The target is a VapC family toxin from a type II toxin-antitoxin system of a Chloroflexota bacterium, and the binder is a 113-residue nanobody.

Target sequence: MKRVVLDATGLISWFGPGGGRNRLRTEYEQGLLTVVAHRQLTESVLATLAASGTWERDRLIRVASELDRLDFELHEPPIAEVAGWIARGLTADQARSAALASSMDLSLVTADPDVLSQAGTVAGSS

Starting binder sequence: QVQLQESGGGLVQAGGSLRLSCAASGNIPALDYMGWYRQAPGKEREFVAAIRRNRITSYADSVKGRFTISRDNAKNTVYLQMNSLKPEDTAVYYCASFFGLYWGQGTQVTVSS

Predicted structure:
């Protein structure tokens, strides 16, 4: 069973046009891989969507309900590794996902060019 | 709201070049991440390239070295310079913003052998 870490930006594309045709989402729904994430992923997705200024409250609540139904493997990354990634210029949320990927020896799937640039040893594009 | 308008698609011979443009308007935070995706007939939509307002870029492996993404922040416009085009690059190219949450209507690129 394949296991990948998914960050908030990688998950956001599941909620846009054609999100049901996302390759990673399809593999997850078919039981071909397990998604690993940090425990604050839902909050991070909602905060990111709200920051776009284009999502109304009811829509965010519906997304939150869908996120609660996902069966992701949730972990807390080692704080020392999170601190290391923050020192390299990642935000706290980005650093949690990178630290989870590095500490568990898993690939990080992300849509964030900053993460791809600064954490390229563990990150790949979705 | 976010509005995205692609242009620059067309028919070109293999080995040729095209430059796509995407004019964007709307909420500035949603325009920080902008990128290009493409969809060939009968295939899933795939990532091509992305760029942030600070000009950090990312590319799909299939286009690295051939495609260059750039942006003009004053005009809120993103460009995709496509060189050394191959028939497998034939697709509808979509401009996207905010990590793929918003999409334009697409522009057709056809590469003939």
């Amino acid at each position: 069973m394949k296991r990948v870490v998914l960050d908030a930006t990688g998950l956001i594309s599941w909620f846009g046009p054609g999100g049901g045709r996302n390759r990673l989402r399809t593999e997850y729904e078919q039981g071909l891989l397990t998604v690993v994430a940090h425990r604050q992923l839902t909050e991070s997705v909602l905060a990111t969507l709200a920051a776009s200024g284009t999502w109304e409250r009811d829509r965010l609540i519906r997304v939150a309900s869908e996120l609660d139904r996902l069966d992701f493997e949730l972990h807390e990354p080692p704080i020392a590794e999170v601190a290391g990634w923050i020192a390299r210029g990642l935000t706290a949320d980005q650093a949690r996902s990178a630290a989870l990927a590095s500490s568990m020896d898993l690939s990080l799937v992300t849509a964030d060019p900053d993460v791809l640039s600064q954490a390229g040893t563990v990150a790949g594009s979705s | 709201q976010v509005q995205l308008q692609e242009s620059g698609g067309g028919l070109v011979q293999a080995g040729g070049s095209l430059r796509l443009s995407c004019a964007a308007s709307g909420n500035i935070p949603a325009l920080d991440y902008m990128g290009w995706y493409r969809q060939a007939p009968g295939k899933e939509r795939e990532f091509v390239a992305a760029i942030r307002r600070n000009r950090i870029t990312s590319y799909a492996d299939s286009v690295k070295g051939r495609f260059t993404i750039s942006r003009d922040n004053a005009k809120n416009t993103v460009y995709l310079q496509m060189n050394s085009l191959k028939p497998e690059d034939t697709a509808v190219y979509y401009c996207a913003s905010f990590f793929g949450l918003y999409w334009g209507q697409g522009t057709q690129v056809t590469v003939s052998s």

The site is a patch of helices and loops that combines a largely uncharged surface around Ile12, Thr48 and Leu49, a polar rim from Ser52 to Trp55, and an acidic stretch in which Asp112 and Asp114 flank Pro113. Numbering is sequential along each chain and follows no antibody scheme. Every structure and binding effect described here is predicted by computation, not measured.

In the starting design, the binder's CDR1 reaches the rim, its CDR2 covers the acidic stretch with salt bridges from Arg52, and its CDR3 lays Phe98, Phe99 and Leu101 against the uncharged surface. Each round mutates the incumbent, the best design so far, and is judged against it.

In the first round, the p.Gly100Ser variant is predicted to bind the target worse. The binder's Gly100, in CDR3, makes no steady target contact, yet with serine there the complex cannot be modelled with confidence. No lost contact explains this, though the loop may need a backbone shape that comes most easily to glycine. The starting design remains the incumbent.

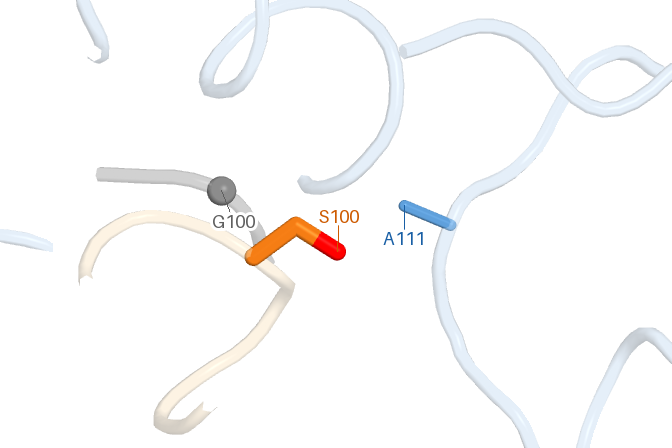
Close-up of p.Gly100Ser near target Ala111, with the old side chain in gray, the new one in orange and target residues in blue. Here and below, any dashes link polar atoms that lie close in one sampled model; a bond that most other predictions lack is treated as absent in the text.

Should the binder carry p.Asn54Pro, its affinity is expected to fall. Asn54, in CDR2, only grazes target Asp114, and the proline variant has no reliable placement. Proline restricts the backbone and removes its amide hydrogen, which could distort the loop that presents Arg52. The mutation is dropped.

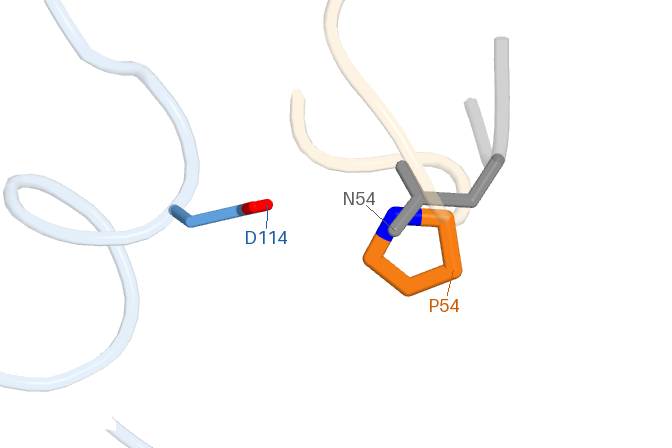
Close-up of p.Asn54Pro near target Asp114, with the variant laid onto the earlier design's pose.

Against the target, p.Ala30Glu makes for a far better binder in the prediction. Ala30, in CDR1, simply rests on target Ser52, whereas glutamate keeps that packing and forms hydrogen bonds with target Ser52, Thr54 and Trp55. Elsewhere, binder Asn27 gains a hydrogen bond to the Ser52 backbone and binder Tyr102 loses one to Thr54. A carboxylate on a longer side chain appears well suited to a rim rich in hydrogen-bond donors. This variant becomes the incumbent.

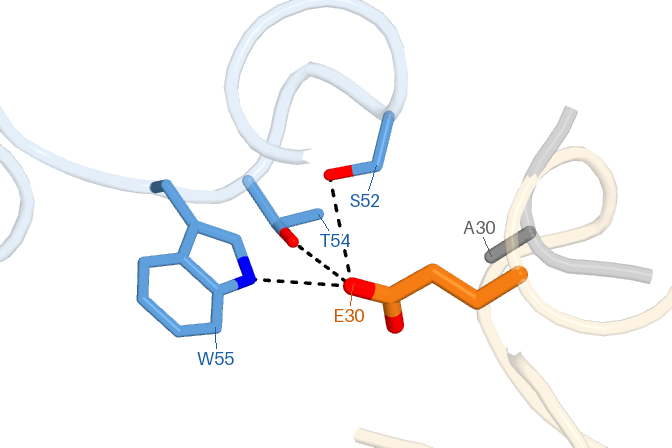
Close-up of p.Ala30Glu with target Ser52, Thr54 and Trp55.

For p.Gly100Tyr, the computed effect is a large loss of affinity. In the incumbent, Gly100 lies just within reach of target Ser13 and Gly16, and with tyrosine no dependable complex emerges. Since the much smaller serine is also unfavorable, bulk is unlikely to be the whole cause. Glycine stays.

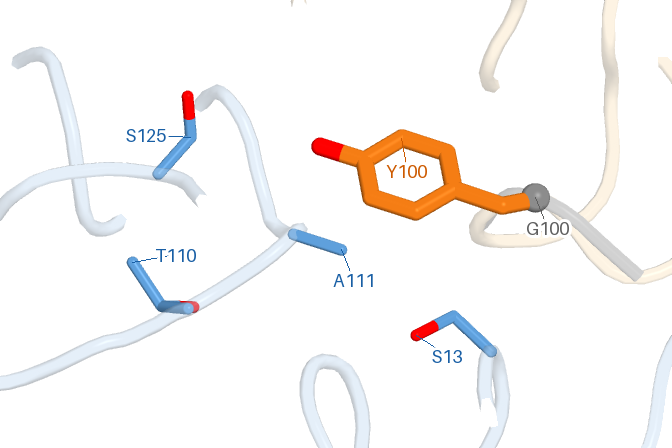
Close-up of p.Gly100Tyr with target Ser13, Thr110, Ala111 and Ser125.

If p.Tyr33Lys, p.Phe99Met and p.Tyr102Leu are applied together, predicted binding drops sharply. In the incumbent, Tyr33 of CDR1 lies on target Pro113, Phe99 sits among target Thr9, Ile12, Thr48, Ala111 and Asp112, and Tyr102 of CDR3 brushes target Trp55 and Arg59. The variant gives up three aromatic rings and cannot be placed with confidence. The loss cannot be assigned to any one mutation, and none is kept.

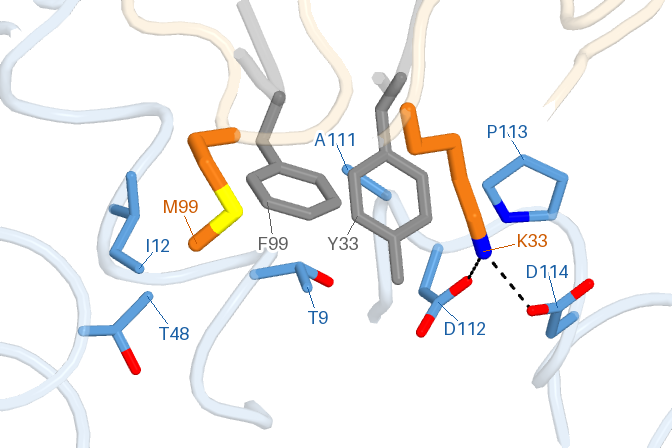
Close-up of p.Phe99Met and p.Tyr33Lys with target Thr9, Ile12, Thr48 and Ala111 to Asp114.

Under p.Tyr102Asp, modelled binding is far worse. Tyr102 has only marginal contact with target Trp55 and Arg59, and an acid might seem a good partner for that arginine, yet the variant has no well-defined binding position. The contacts do not account for so large an effect. The ring may help to support CDR3, and it is retained.

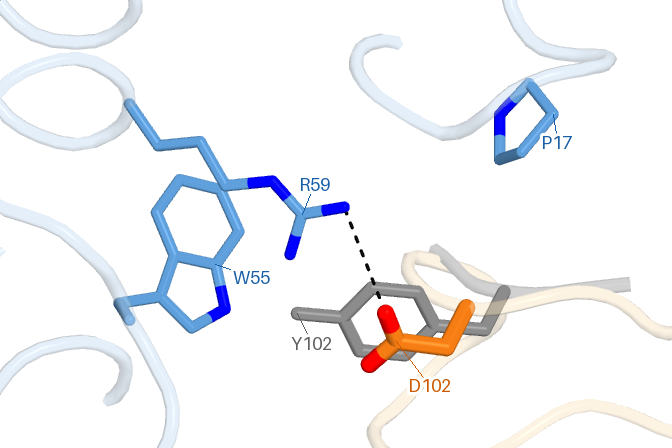
Close-up of p.Tyr102Asp with target Pro17, Trp55 and Arg59.

The p.Phe99Gln variant is predicted to bind the target far worse. Phenylalanine fills the space between target Thr9, Ile12, Thr48, Ala111 and Asp112, while glutamine leaves the binder's placement uncertain. A flexible, polar side chain probably cannot replace a broad ring against these methyl-rich neighbors. The incumbent stands.

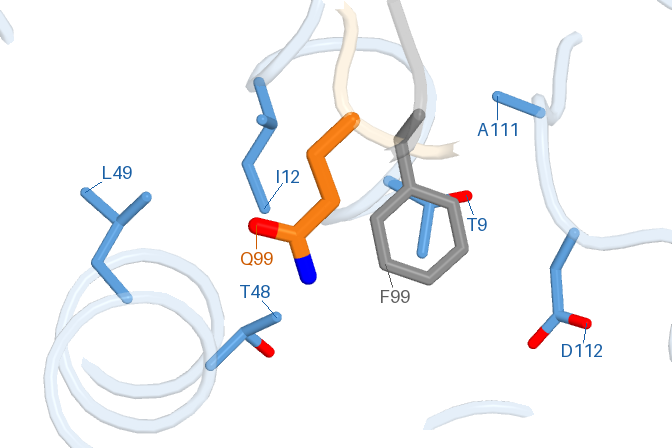
Close-up of p.Phe99Gln with target Thr9, Ile12, Thr48, Leu49, Ala111 and Asp112, with the variant laid onto the earlier design's pose.

Should the binder carry p.Arg52Tyr, p.Phe99Ser and p.Gly100Asn, its affinity is expected to fall steeply. The set removes the charge that pairs binder Arg52 with target Asp112 and Asp114, the ring at position 99 and the glycine beside it, and no trustworthy complex results. Any of the three could be responsible, so the round does not establish the worth of the salt bridges alone. All three are discarded.

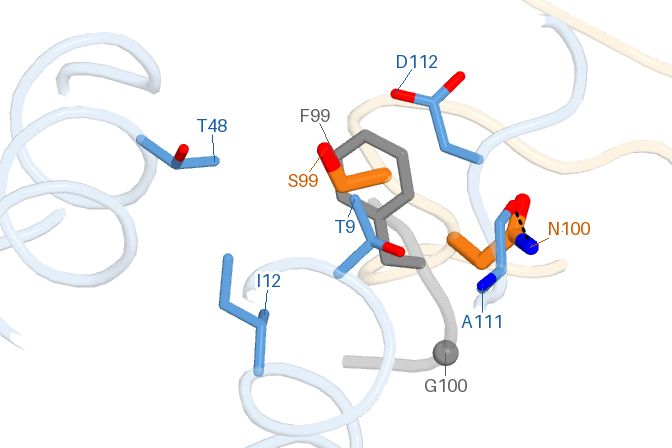
Close-up of p.Phe99Ser and p.Gly100Asn with target Thr9, Ile12, Thr48, Ala111 and Asp112.

Against the target, p.Phe99Trp makes for a better predicted binder. Tryptophan keeps the packing on target Thr9, Ile12, Ala111 and Asp112, though not on Thr48. Around it, binder Glu30, Tyr33 and Leu101 gain packing on target Thr54, Ala111 and Gly16, respectively. In exchange, Glu30 loses its hydrogen bond to Trp55, binder Arg52 its salt bridge to Asp114, and binder Ser58 its contact with Leu116. The contacts give a mixed picture, but they suggest that an aromatic ring suits this spot and that the interface can adjust to a larger one. The Trp99 design is the new incumbent.

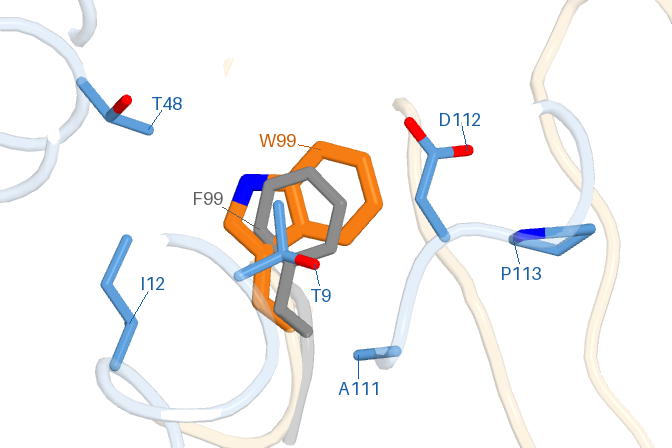
Close-up of p.Phe99Trp with target Thr9, Ile12, Thr48, Ala111, Asp112 and Pro113.

The combination of p.Tyr33Trp, p.Ile56Thr and p.Ser58Gly leaves computed affinity about as it is. Trp33 keeps the packing on target Ala111 and Pro113 and adds a hydrogen bond to the Ala111 backbone. In CDR2, Thr56 stays on target Pro113 and Asp114 and forms a hydrogen bond with the latter, while Gly58 trades packing on Pro113 for faint contact with Pro113 and Leu116. Binder Trp99 gains packing on Thr48 and a backbone hydrogen bond with Ser13, but Glu30 and Leu101 lose their packing on Thr54 and Gly16. Gains and losses may cancel, and the set is not adopted.

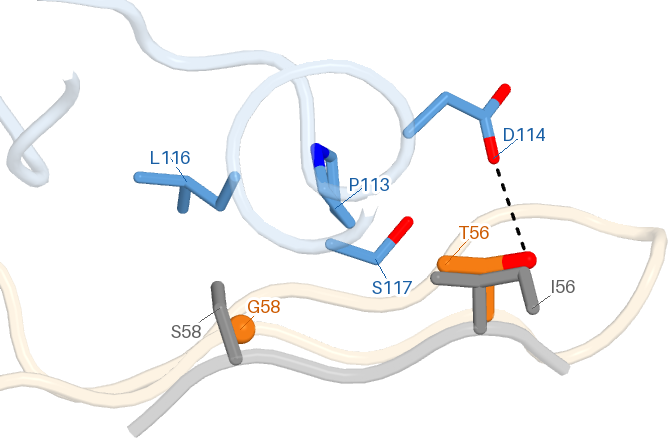
Close-up of p.Ile56Thr and p.Ser58Gly with target Pro113, Asp114, Leu116 and Ser117.

If p.Asn27Lys is applied, predicted binding stays essentially flat. Either side chain at this CDR1 position lies against target Thr54, and the only other change is that binder Leu101 leaves target Gly16. The added charge finds no partner and seems to bring no benefit. Asn27 stays.

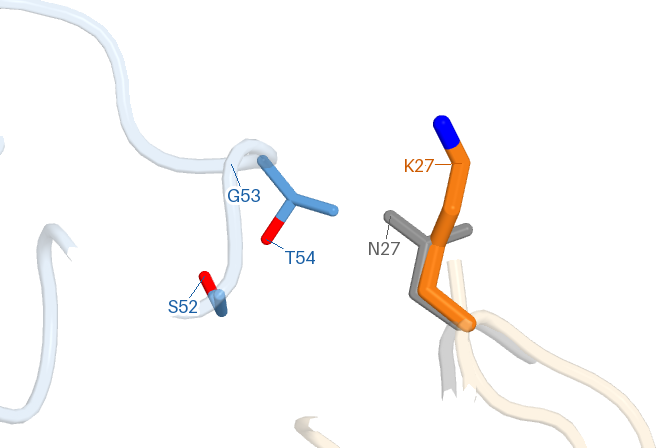
Close-up of p.Asn27Lys with target Ser52, Gly53 and Thr54.

Under p.Tyr33Trp, p.Ser58Gly and p.Trp99Tyr together, modelled binding is better. Trp33 again forms a hydrogen bond with the backbone of target Ala111, and Gly58 again loosens the contact with Pro113. Tyr99 keeps target Thr9 and Ile12, exchanges Ala111 and Asp112 for Thr48, and makes a backbone-to-backbone hydrogen bond with Ser13. The binder's framework residue Phe47 now reaches Ala111 and Leu116, and its Ala50 reaches Pro113, while Leu101 loses contact with Gly16 and Tyr102 loses a hydrogen bond to Trp55.

The first two mutations also belong to the earlier neutral set, which hints that Tyr99 matters, but that set differs at position 56 too, so no single mutation is isolated. All three pass into the new incumbent.

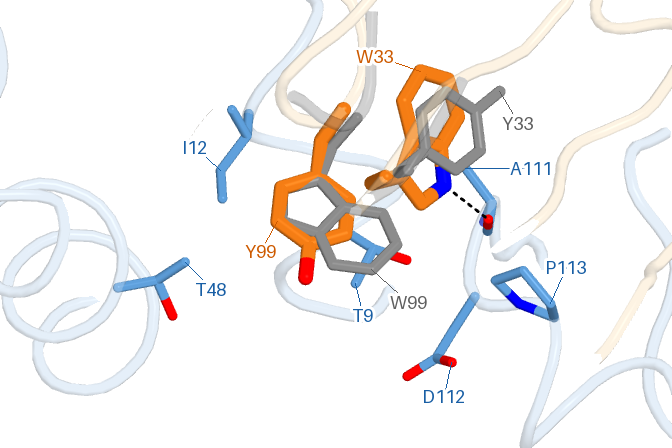
Close-up of p.Trp99Tyr and p.Tyr33Trp with target Thr9, Ile12, Thr48, Ala111, Asp112 and Pro113.

On this background, the p.Tyr102Asp variant is predicted to bind the target far worse. The tyrosine skims target Trp55 and Arg59, whereas the aspartate holds no steady contact at all. The binder shifts, so that Asn27 loses its hydrogen bond to the target's Ser52 backbone and its packing on Thr54, and Glu30 no longer rests on Ser52. The same penalty on two backgrounds suggests that Tyr102 helps to orient the binder at the rim, and it stays.

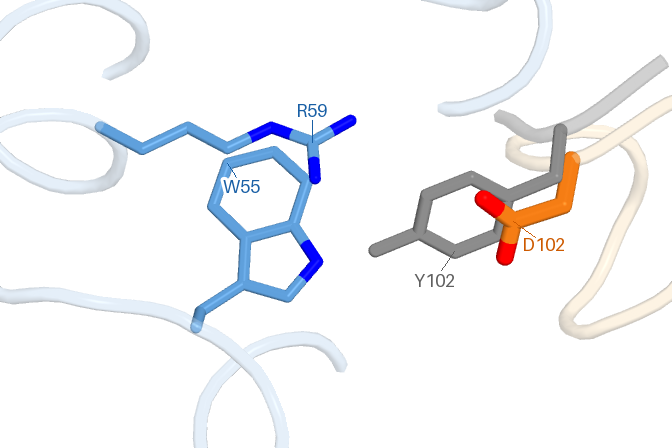
Close-up of p.Tyr102Asp with target Trp55 and Arg59.

Should the binder carry p.Ile56Thr alone, its affinity is expected to hold about steady. Threonine covers target Pro113 and Asp114 as isoleucine does, this time without a hydrogen bond. Both side chains are branched at the beta carbon, which may be enough for this contact. The incumbent keeps Ile56.

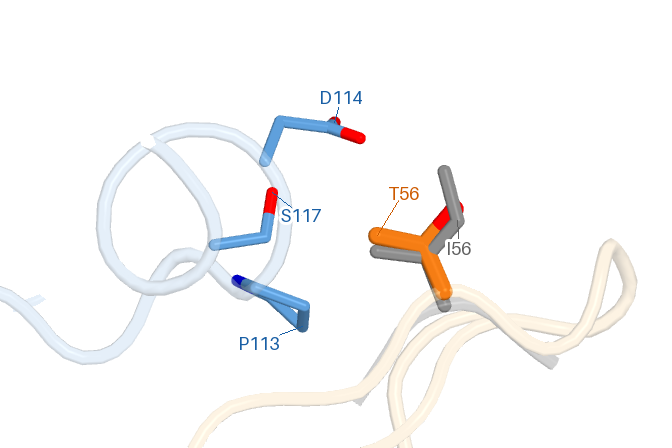
Close-up of p.Ile56Thr with target Pro113, Asp114 and Ser117.

Against the target, p.Tyr99Asn makes for a far worse binder in the prediction. Tyr99 packs against target Thr9, Ile12 and Thr48 and bonds through its backbone to Ser13, but the asparagine variant has no secure placement. As with glutamine, an amide seems unable to stand in for the ring, and the mutation is dropped.

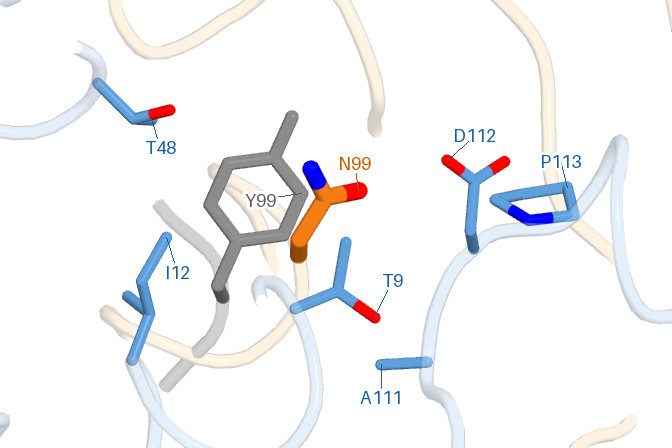
Close-up of p.Tyr99Asn with target Thr9, Ile12, Thr48, Ala111, Asp112 and Pro113.

For p.Ala50Ser, computed affinity is about unchanged. Ala50, in CDR2, touches target Pro113, while serine forms a hydrogen bond with the backbone of target Ala111 instead. The new bond may only repay the lost packing and the cost of taking a hydroxyl out of water. Ala50 is retained.

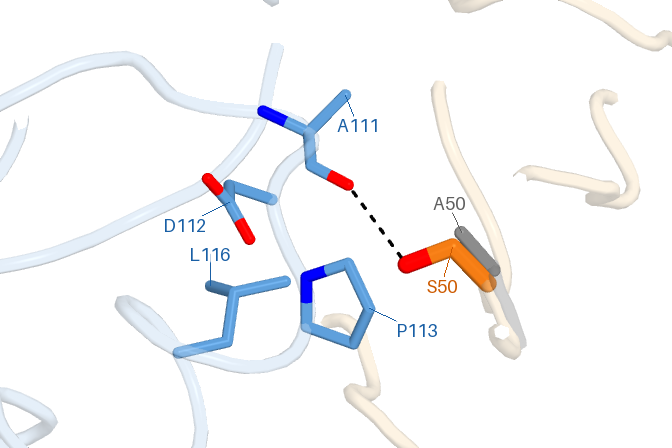
Close-up of p.Ala50Ser with target Ala111, Asp112, Pro113 and Leu116.

If p.Gly100Pro is applied, predicted binding goes down sharply. Glycine makes only slight contact with target Ser13 and Gly16, and with proline the complex can no longer be modelled reliably. Replacing the most flexible residue with the most constrained probably disturbs CDR3 next to Tyr99. The incumbent is unchanged.

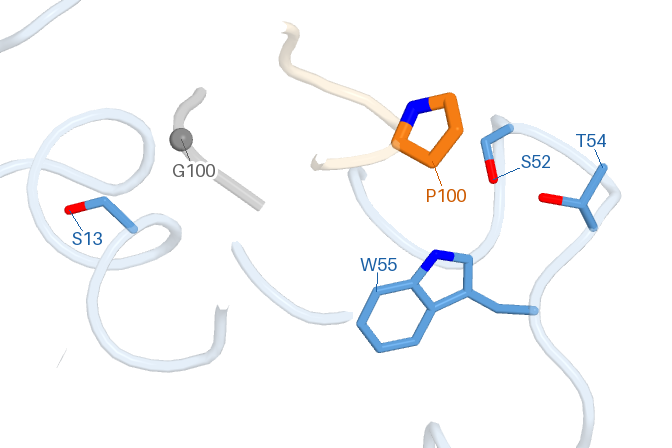
Close-up of p.Gly100Pro with target Ser13, Ser52, Thr54 and Trp55, with the variant laid onto the earlier design's pose.

Under p.Gly100Phe, modelled binding is worse. Phenylalanine turns the glycine's light contact into real packing on target Ser13, but binder Tyr99 loses its backbone hydrogen bond to that same residue. A ring can evidently fit here, though seemingly at the expense of the loop's geometry, an inference consistent with the other substitutions at this position. Glycine is kept.

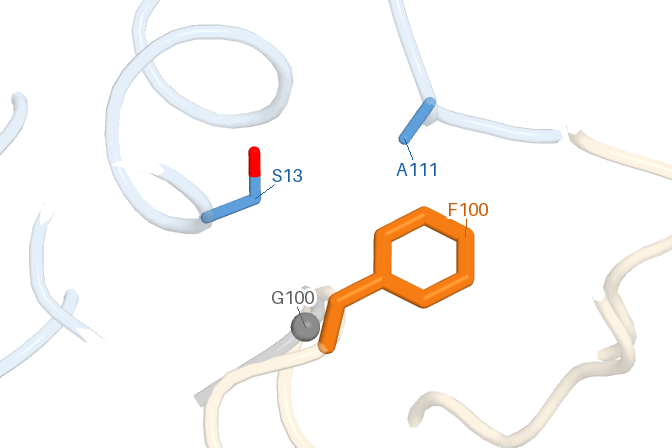
Close-up of p.Gly100Phe with target Ser13 and Ala111.

The best design overall carries p.Ala30Glu, p.Tyr33Trp, p.Ser58Gly and p.Phe99Tyr relative to the start. It is predicted to bind far better than the starting design, and its interface is modelled with confidence.

Final binder sequence: QVQLQESGGGLVQAGGSLRLSCAASGNIPELDWMGWYRQAPGKEREFVAAIRRNRITGYADSVKGRFTISRDNAKNTVYLQMNSLKPEDTAVYYCASFYGLYWGQGTQVTVSS

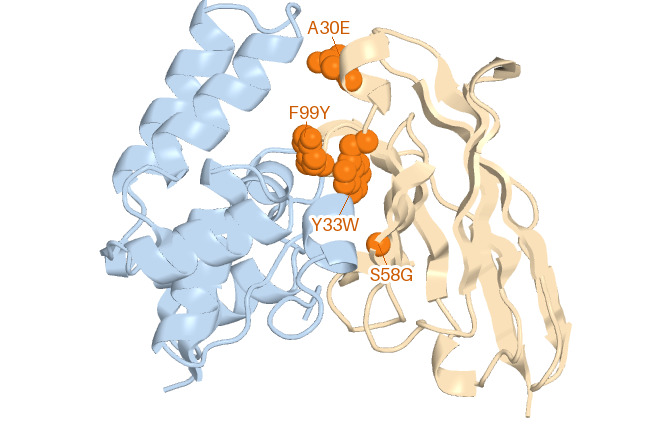
The whole final complex, with the target in pale blue, the binder in pale orange and the side chains that differ from the start as orange spheres.

The predictions favor a binder that holds three parts of this target at once. At the rim, they favor glutamate at binder position 30, accepting hydrogen bonds from target Ser52 and Thr54. On the uncharged surface, they favor an aromatic ring at position 99 against target Thr9, Ile12 and Thr48, with tyrosine in the best combination. Binder Phe98 and Leu101 extend that packing to target Leu49, Phe15 and Trp55, although neither is varied.

At the acidic stretch, the best model places an aromatic residue at binder position 33 over target Ala111 and Pro113, and pairs binder Arg52 with both aspartates. Neither role is tested in isolation, nor are the framework contacts of binder Glu44 and Arg45 between target Pro17 and Thr26. Binder positions 27, 50 and 56 tolerate lysine, serine and threonine, respectively, without predicted gain.

The predictions disfavor polar, non-aromatic residues at binder position 99, every tested replacement of Gly100, aspartate at 102 and proline at 54. The last three positions have little contact with the target, so light contact is no sign that a residue can be changed freely.